# Antibody replacements against a Sphingomonas DUF2147 domain-containing protein

Target (residues written without a prefix): MSLPLLLALALVPSDLPSGTGLEGHWRNPSETVVIVIGPCGTELCGRVQWASEKATVDARKGGTDPLVGATLLSRIVARGPNRWDARLFVPDLNRTSKAQLRVAPSGTLKVTGCAVGRMICKSQIWTRTEPR

Starting Fv (heavy H: and light L:, each numbered sequentially): VH: EVQLVQSGAEVKKPGASVKVSCEASGYILTDYLINWVRQATGQGPEWMGWMNDENTEPGYAQKFQGRVTLTGDTSISTAYMELSSLRSEDTAVYYCARLNASGRRVGYLYLDLWGRGTLVTVSS VL: DIVMTQSPSILSASVGDRVTITCRASQTIDERLAWYQQKPAEAPKLLIYKASTLHSGVPSRFSGSGSGTEFTLTISSLQPDDFGIYYCQQHRLNSSNFGQGTKVEIK

Computed backbone of the complex, before any changes:
């Protein structure tokens, strides 16, 4: 693990390949939030890495302060190639719901949130980005 | 074989609406975003927005917000662009194009597949 | 909105010439730039994305460079098939702007 850490990076240098992996930094459609999806103990989770002033204000109104560092995606479970189930926390609404995640062949992330006990679902498209 | 097939040319009067269709063939429509771009004669292309499916909130260029509606019907692999309150300056060729992304840490966006275009003529 | 400005507007050159087209963004777009070629009565065709990455099937005489606000498209040896109009595009999910175009005329 010590010296092999550098060797491991050399052997599998990497950010994930485009279009196939969930880990990394993702920007929401309005470009007001960047999350990082990565290891959280034995699971994956998505945490806010950066947020705009507007997003921060809206989250505070819903009871989340600070927004940066907050977990938005948790209990991420693989359901097939490029598909996961998760829990999505929406800070402005102070609500957690079931979510579906898909990394499309185009390399975008589709985040689908569904109302509890309903068949009505809405989706957003997130794009890969650099850390902010 | 992979292509975007658009509906035929339209002639409209000012104040009317137009709805242009774009059918994806040879790939799964919802695997990529469909963008809409228009081009008036002698001018550069003008981005209008994007859509994916019926349940995904589309994105709109600010210039067209309120007049353009982007929808789709995934059962027939078709995207639609509807432009309302038409004016003569809306006379243009309207393209659908497939959005792709590439990159390890950043998804760099580009339009890799284009329809042939739909001429919309708005005249009195 | 980000304004994309191309130069020159019209470029006349001979077969075999090295041609350079410039695109300037009104603010930094990092490498979020694509280049397209459009021939008369046709849809644009993708040439380059991420400022410098050649799209599959595009001849190696095409190349792109730049980052931030200044970008170039170069054709190392102009061919008769390269006649047309070239556009740059900055593209983020909810923000995209094309340049006004550069017409390349073959002498």
């Amino acid at each position: 693990m010590s010296l092999p850490l550098l060797l491991a990076l050399a052997l599998v240098p990497s950010d994930l390949p485009s279009g196939t992996g969930l880990e990394g930094h993702w920007r929401n459609p309005s470009e007001t939030v960047v999350i990082v999806i990565g290891p959280c103990g034995t699971e994956l989770c998505g945490r806010v890495q950066w947020a705009s002033e507007k997003a921060t204000v809206d989250a505070r109104k819903g009871g989340t302060d600070p927004l940066v560092g907050a977990t938005l995606l948790s209990r991420i479970v693989a359901r097939g190639p490029n598909r996961w189930d998760a829990r999505l926390f929406v800070p402005d609404l102070n609500r957690t719901s079931k979510a579906q995640l898909r990394v499309a062949p185009s390399g975008t992330l589709k985040v689908t949130g569904c109302a509890v006990g309903r068949m009505i679902c809405k989706s957003q498209i997130w794009t890969r980005t650099e850390p902010r | 074989e992979v292509q975007l097939v658009q509906s035929g040319a339209e002639v409209k009067k000012p104040g009317a609406s137009v709805k242009v269709s774009c059918e994806a063939s040879g790939y799964i429509l919802t695997d990529y975003l469909i963008n809409w771009v228009r081009q008036a004669t002698g001018q550069g292309p003008e981005w209008m927005g994007w859509m994916n499916d019926e349940n995904t909130e589309p994105g709109y260029a600010q210039k067209f917000q309120g007049r353009v509606t982007l929808t789709g019907d995934t059962s027939i692999s078709t995207a639609y662009m509807e432009l309302s309150s038409l004016r003569s300056e809306d006379t243009a060729v309207y393209y659908c194009a497939r959005l792709n992304a590439s990159g390890r840490r950043v998804g760099y966006l580009y339009l890799d597949l284009w329809g042939r275009g739909t001429l919309v003529t708005v005249s009195s | 909105d980000i304004v994309m400005t191309q130069s020159p507007s019209i470029l006349s050159a001979s077969v075999g010439d090295r041609v350079t087209i410039t695109c300037r963004a009104s603010q930094t777009i990092d490498e979020r730039l694509a280049w397209y070629q459009q021939k008369p009565a046709e849809a644009p065709k993708l040439l380059i994305y991420k400022a410098s990455t050649l799209h599959s099937g595009v001849p190696s005489r095409f190349s792109g460079s730049g980052s931030g606000t200044e970008f170039t498209l170069t054709i190392s040896s102009l061919q008769p098939d390269d006649f047309g109009i070239y556009y740059c595009q900055q593209h983020r999910l909810n923000s995209s702007n094309f340049g006004q175009g550069t017409k390349v005329e073959i002498k």

All structures and outcomes here are model predictions, untested by experiment.

## The heavy and light chain loops

Q: H:Asn52 hydrogen-bonds to target Lys110, and H:Arg105 grazes Arg128 through Pro131. Judge H:Asn52→Leu + H:Arg105→Tyr: does binding drop?

A: Yes, it is predicted to drop sharply. No reliable pose emerges, so we cannot tell which replacement is responsible. The starting design remains the template, our best so far.

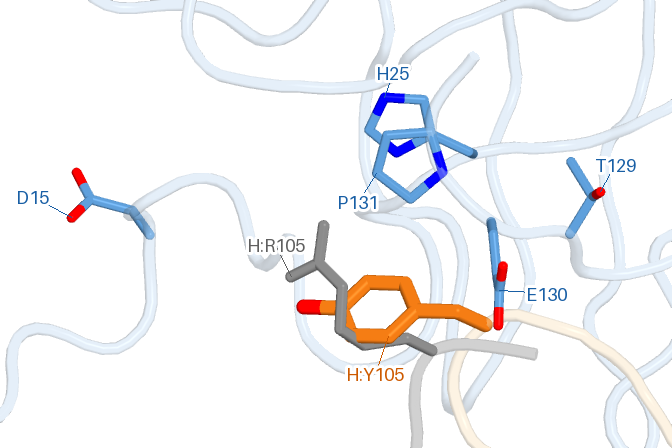
H:Arg105→Tyr near target Thr129, Glu130 and Pro131, with the old side chain gray, the new orange and the target blue. These views use one predicted model apiece and draw its polar contacts as dashes; the description keeps to bonds found in a majority of the models.

Q: H:Tyr32 rests on Ser106, while L:Arg32 forms a salt bridge with Glu130 and sits near the like-charged Arg27. What happens with H:Tyr32→Ser + L:Arg32→Tyr?

A: Predicted binding goes far down, and the model cannot settle on a pose. Giving up both aromatic packing and a salt bridge may outweigh any relief from repulsion.

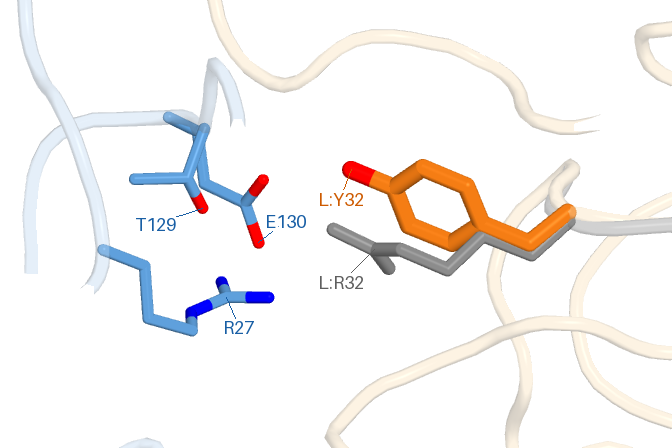
L:Arg32→Tyr overlaid on the template's pose, near target Arg27, Thr129 and Glu130.

Q: H:Asp31 pairs with Arg102 and contacts Pro105 and Ser106, while H:Asp53 pairs with Lys110. What's the outcome of H:Asp31→Asn + H:Asp53→Lys?

A: A large reduction in predicted binding, with no dependable pose. One acid is neutralized and the other reversed, which probably suits these positive target residues poorly.

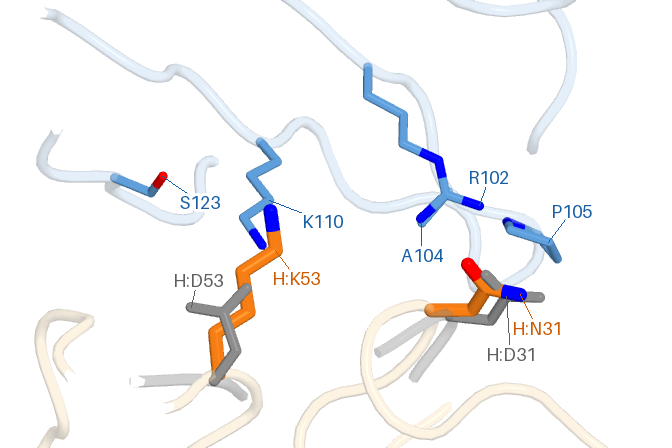
H:Asp31→Asn + H:Asp53→Lys overlaid on the template's pose, near target Arg102, Pro105 and Lys110.

Q: H:Arg104 only brushes Leu16 and Arg128, and H:Leu109 has no steady contact. Judge H:Arg104→Lys + H:Leu109→Phe: does binding drop?

A: Yes, steeply, in the model. The antibody docks differently: the lysine pairs with Glu43 and touches Val77, and the phenylalanine lies against Gly80 and Pro81. These contacts apparently cannot make up for the original arrangement.

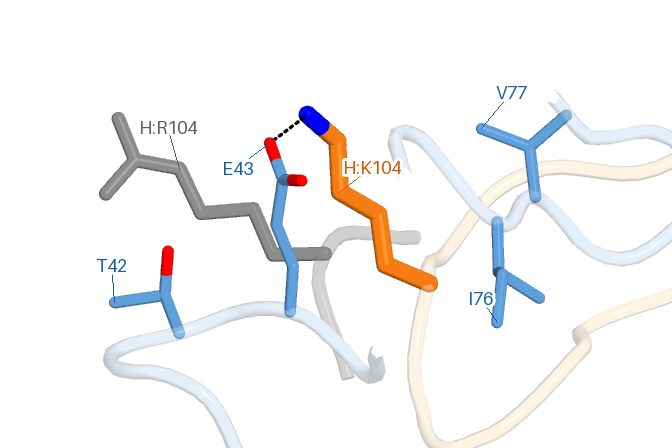
H:Arg104→Lys near target Glu43 and Val77, with the template overlaid on the mutant's pose.

Q: H:Asn55 makes a backbone-to-backbone hydrogen bond with Ser123, and H:Thr56 lies against Ser123 and Ile125. What happens with H:Asn55→Ala + H:Thr56→Gln?

A: Expected binding falls a long way, and the pose becomes uncertain. Backbone pairing depends on loop shape, which these replacements may disturb.

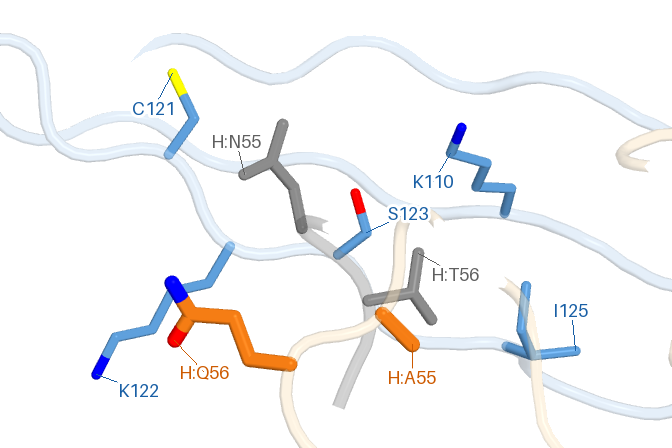
H:Asn55→Ala + H:Thr56→Gln near target Lys110, Ser123 and Ile125.

## In and around CDR-H3

Q: Neither H:Ser102 nor L:Glu31 touches the target consistently. What's the outcome of H:Ser102→Ala + L:Glu31→Lys?

A: An improvement in predicted binding, and this mutant becomes the template. Neither new residue makes a steady contact, so contacts do not explain the gain.

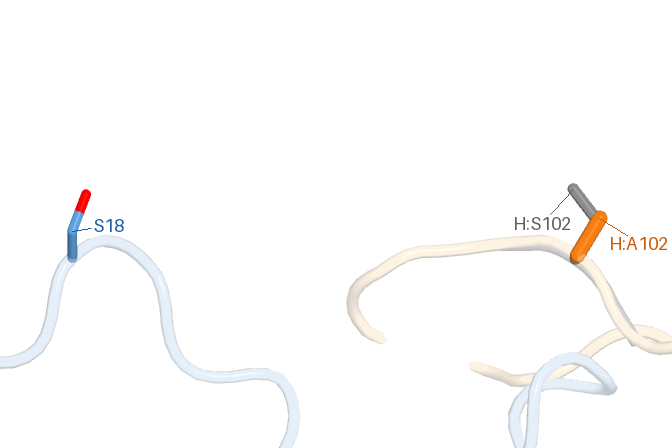
H:Ser102→Ala near target Ser18.

Q: H:Gly103 skims Arg128, and H:Gly107 bonds to it backbone to backbone. Judge H:Gly103→Gln + H:Gly107→Gln: does binding drop?

A: Yes, it is computed to drop. H:Gln103 hydrogen-bonds to the backbone of Ser106 and target Gly107. H:Gln107 keeps the Arg128 bond and adds contacts with target Gly107, Thr127 and Arg128. But H:Ala101 loses its backbone bond to Ser106, suggesting that the added bulk shifts the loop.

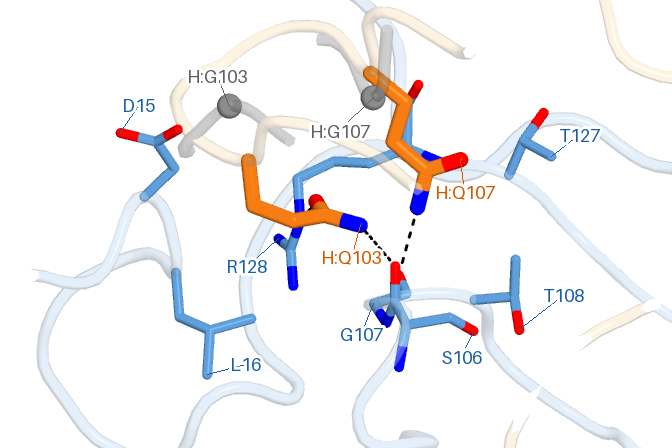
H:Gly103→Gln + H:Gly107→Gln near target Ser106, Gly107, Thr127 and Arg128.

Q: H:Tyr110 has no lasting contact with the target. What happens with H:Tyr110→His?

A: Predicted binding goes far up, giving a new template. The histidine makes no steady contact either, yet H:Ala102 gains a backbone bond to Ser106 and L:Leu93 now reaches Pro29. The smaller ring may let the neighboring loops sit better, an indirect effect.

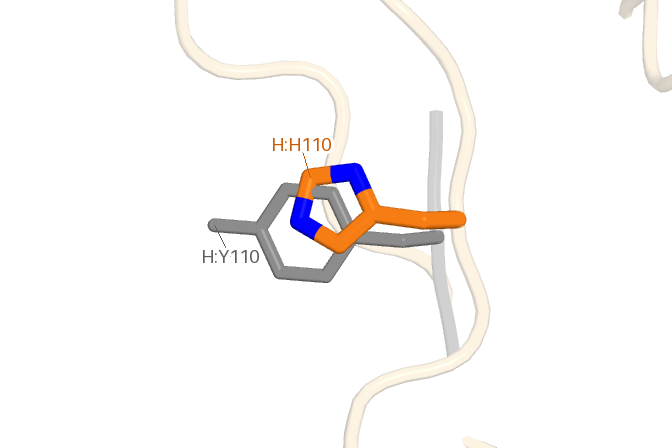
H:Tyr110→His, with no target residue close enough to draw.

Q: H:Asp53 pairs with Lys110, and H:Ala101 bonds backbone to backbone with Ser106. What's the outcome of H:Asp53→Tyr + H:Ala101→Ser?

A: A large predicted reduction in binding, without a trustworthy pose. Losing the salt bridge is a plausible cause, though the serine may contribute.

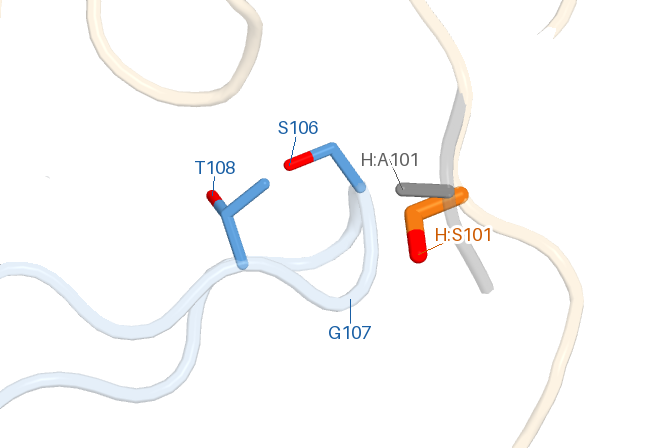
H:Ala101→Ser overlaid on the template's pose, near target Ser106, Gly107 and Thr108.

Q: H:Leu33 leans on Ile125, and H:Ala101 holds the Ser106 backbone. Judge H:Leu33→Met + H:Ala101→His: does binding drop?

A: Yes, the model predicts a heavy loss. The methionine touches Thr108 and Ile125. The histidine keeps the Ser106 bond and adds contacts with target Gly107, Thr108, Thr127 and Arg128. However, H:Ala102 loses its own Ser106 bond, perhaps because the ring wedges the loop away.

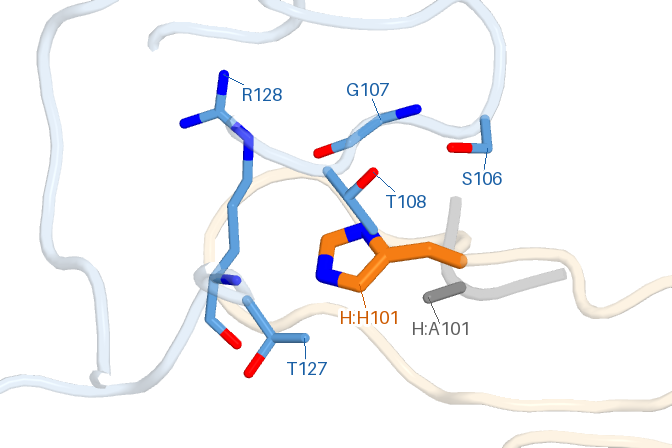
H:Ala101→His near target Ser106, Gly107, Thr108, Thr127 and Arg128.

Q: H:Thr56 sits against Ser123 and Ile125, and H:Ala101 bonds to Ser106. What happens with H:Thr56→Ile + H:Ala101→Met?

A: Modelled binding goes far down. The isoleucine adds Lys110 to its contacts, and the methionine keeps the Ser106 bond while pressing on target Gly107, Thr108, Thr127 and Arg128. Meanwhile H:Glu57 and H:Ala102 lose their backbone bonds to Ser123 and Ser106, and H:Val106 leaves Thr129. Extra packing seems a poor trade for backbone pairing.

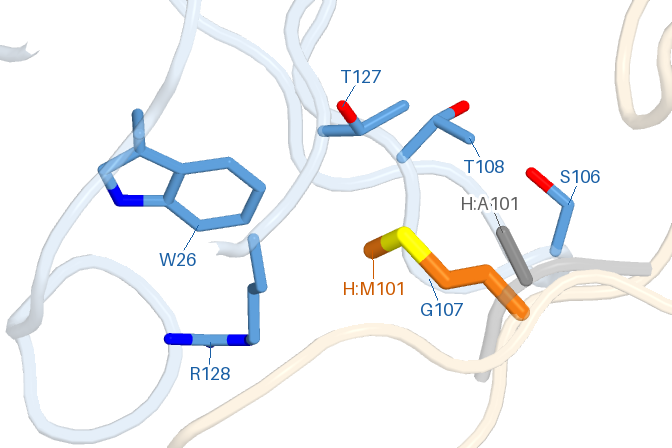
H:Ala101→Met near target Ser106, Thr108, Thr127 and Arg128.

## The loops facing target Ser123 and Ile125

Q: H:Leu33 contacts Ile125, and H:Asn52 hydrogen-bonds to Lys110. What's the outcome of H:Leu33→Pro + H:Asn52→Leu?

A: An improvement in expected binding, and the template changes again. The proline only grazes Ser106, while H:Leu52 packs against Lys110 and Ile125. H:Thr56 also reaches Gln124, and L:Arg92 settles against target Glu31.

Leucine suits both Ile125 and the hydrocarbon stem of a lysine, and the compact proline may make room for it. The same leucine appeared in the first mutant, which fared badly, so its value probably depends on the accompanying changes.

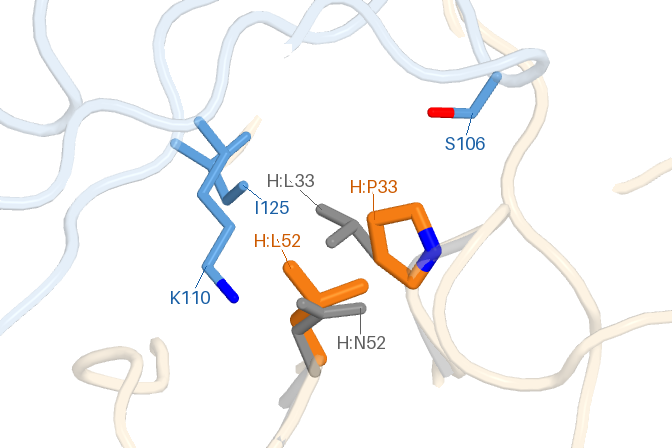
H:Leu33→Pro + H:Asn52→Leu near target Ser106, Lys110 and Ile125.

Q: H:Asn55 bonds to the Ser123 backbone, and H:Arg105 lightly touches Arg128, Thr129 and Pro131. Judge H:Asn55→Tyr + H:Arg105→Gln: does binding drop?

A: No, predicted binding holds about steady, and the template stays. The tyrosine keeps the backbone bond, which needs no particular side chain, and the glutamine remains peripheral. L:Arg32 leaves Thr129 and Glu130 to take over the salt bridge with target Glu31 from L:Arg92.

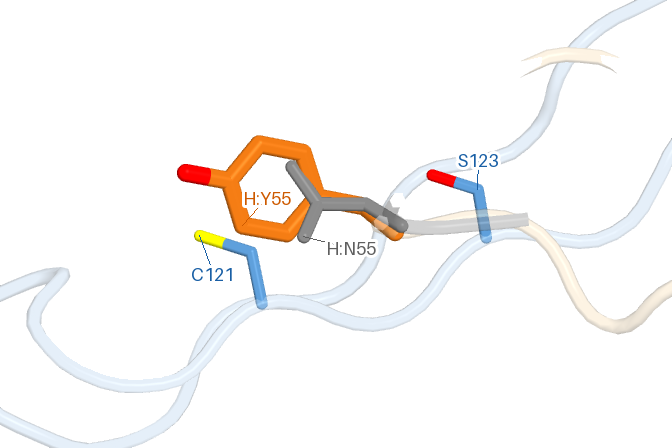
H:Asn55→Tyr near target Cys121 and Ser123.

Q: H:Pro33 just brushes Ser106, as H:Leu109 does Thr127. What happens with H:Pro33→Tyr + H:Leu109→Gln?

A: Computed binding goes far down. The tyrosine packs against Ile125 and bonds to its backbone, while the glutamine has no steady contact. H:Asp31 loses its hold on Pro105 and Ser106, possibly because the large ring displaces CDR-H1.

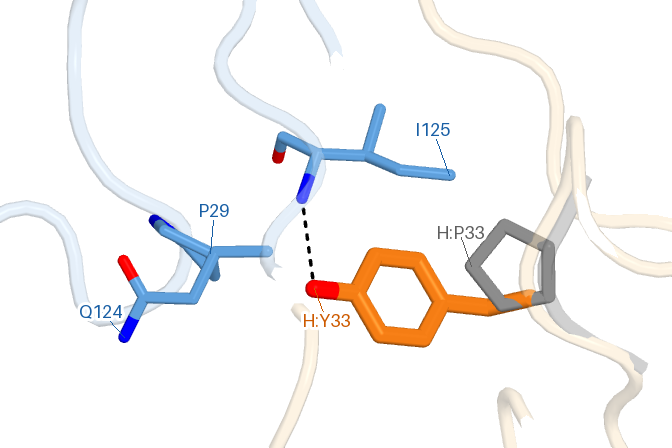
H:Pro33→Tyr near target Pro29, Gln124 and Ile125, with the template overlaid on the mutant's pose.

## The whole interface

The best design carries H:Leu33→Pro + H:Asn52→Leu + H:Ser102→Ala + H:Tyr110→His + L:Glu31→Lys. It has a confidently modelled interface and is predicted to bind far better than the start.

Its sequence: VH: EVQLVQSGAEVKKPGASVKVSCEASGYILTDYPINWVRQATGQGPEWMGWMLDENTEPGYAQKFQGRVTLTGDTSISTAYMELSSLRSEDTAVYYCARLNAAGRRVGYLHLDLWGRGTLVTVSS VL: DIVMTQSPSILSASVGDRVTITCRASQTIDKRLAWYQQKPAEAPKLLIYKASTLHSGVPSRFSGSGSGTEFTLTISSLQPDDFGIYYCQQHRLNSSNFGQGTKVEIK

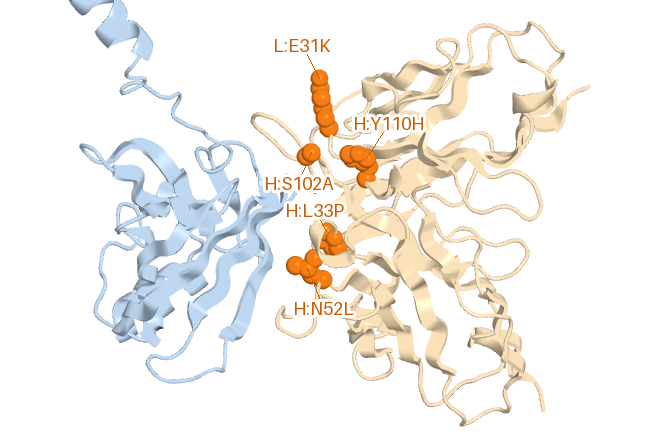
The final complex, target pale blue and binder pale orange, with changed side chains as orange spheres.

The predictions favor complementary charges: acids at H:Asp31 and H:Asp53 for Arg102 and Lys110, and bases at L:Arg32 and L:Arg92 for Glu130 and target Glu31. They favor nonpolar cover for Ile125 from H:Trp50, H:Leu52 and L:Leu93, with a compact H:Pro33 nearby and the H:Tyr32 ring against Pro105 and Ser106.

Backbone bonds tie Ser106 to H:Asp31, H:Ala101 and H:Ala102, Ser123 to H:Asn55 and H:Glu57, and Arg128 to H:Gly107. Small residues appear preferable at H:101, H:103 and H:107, although each was changed only in combination. The clearest single gain comes from histidine at H:110, which has no steady target contact.

The models argue against removing the two acids, and against bulk that adds contacts at the expense of backbone bonds. Every mutant seen to give up a bond to Ser106 is predicted to bind worse.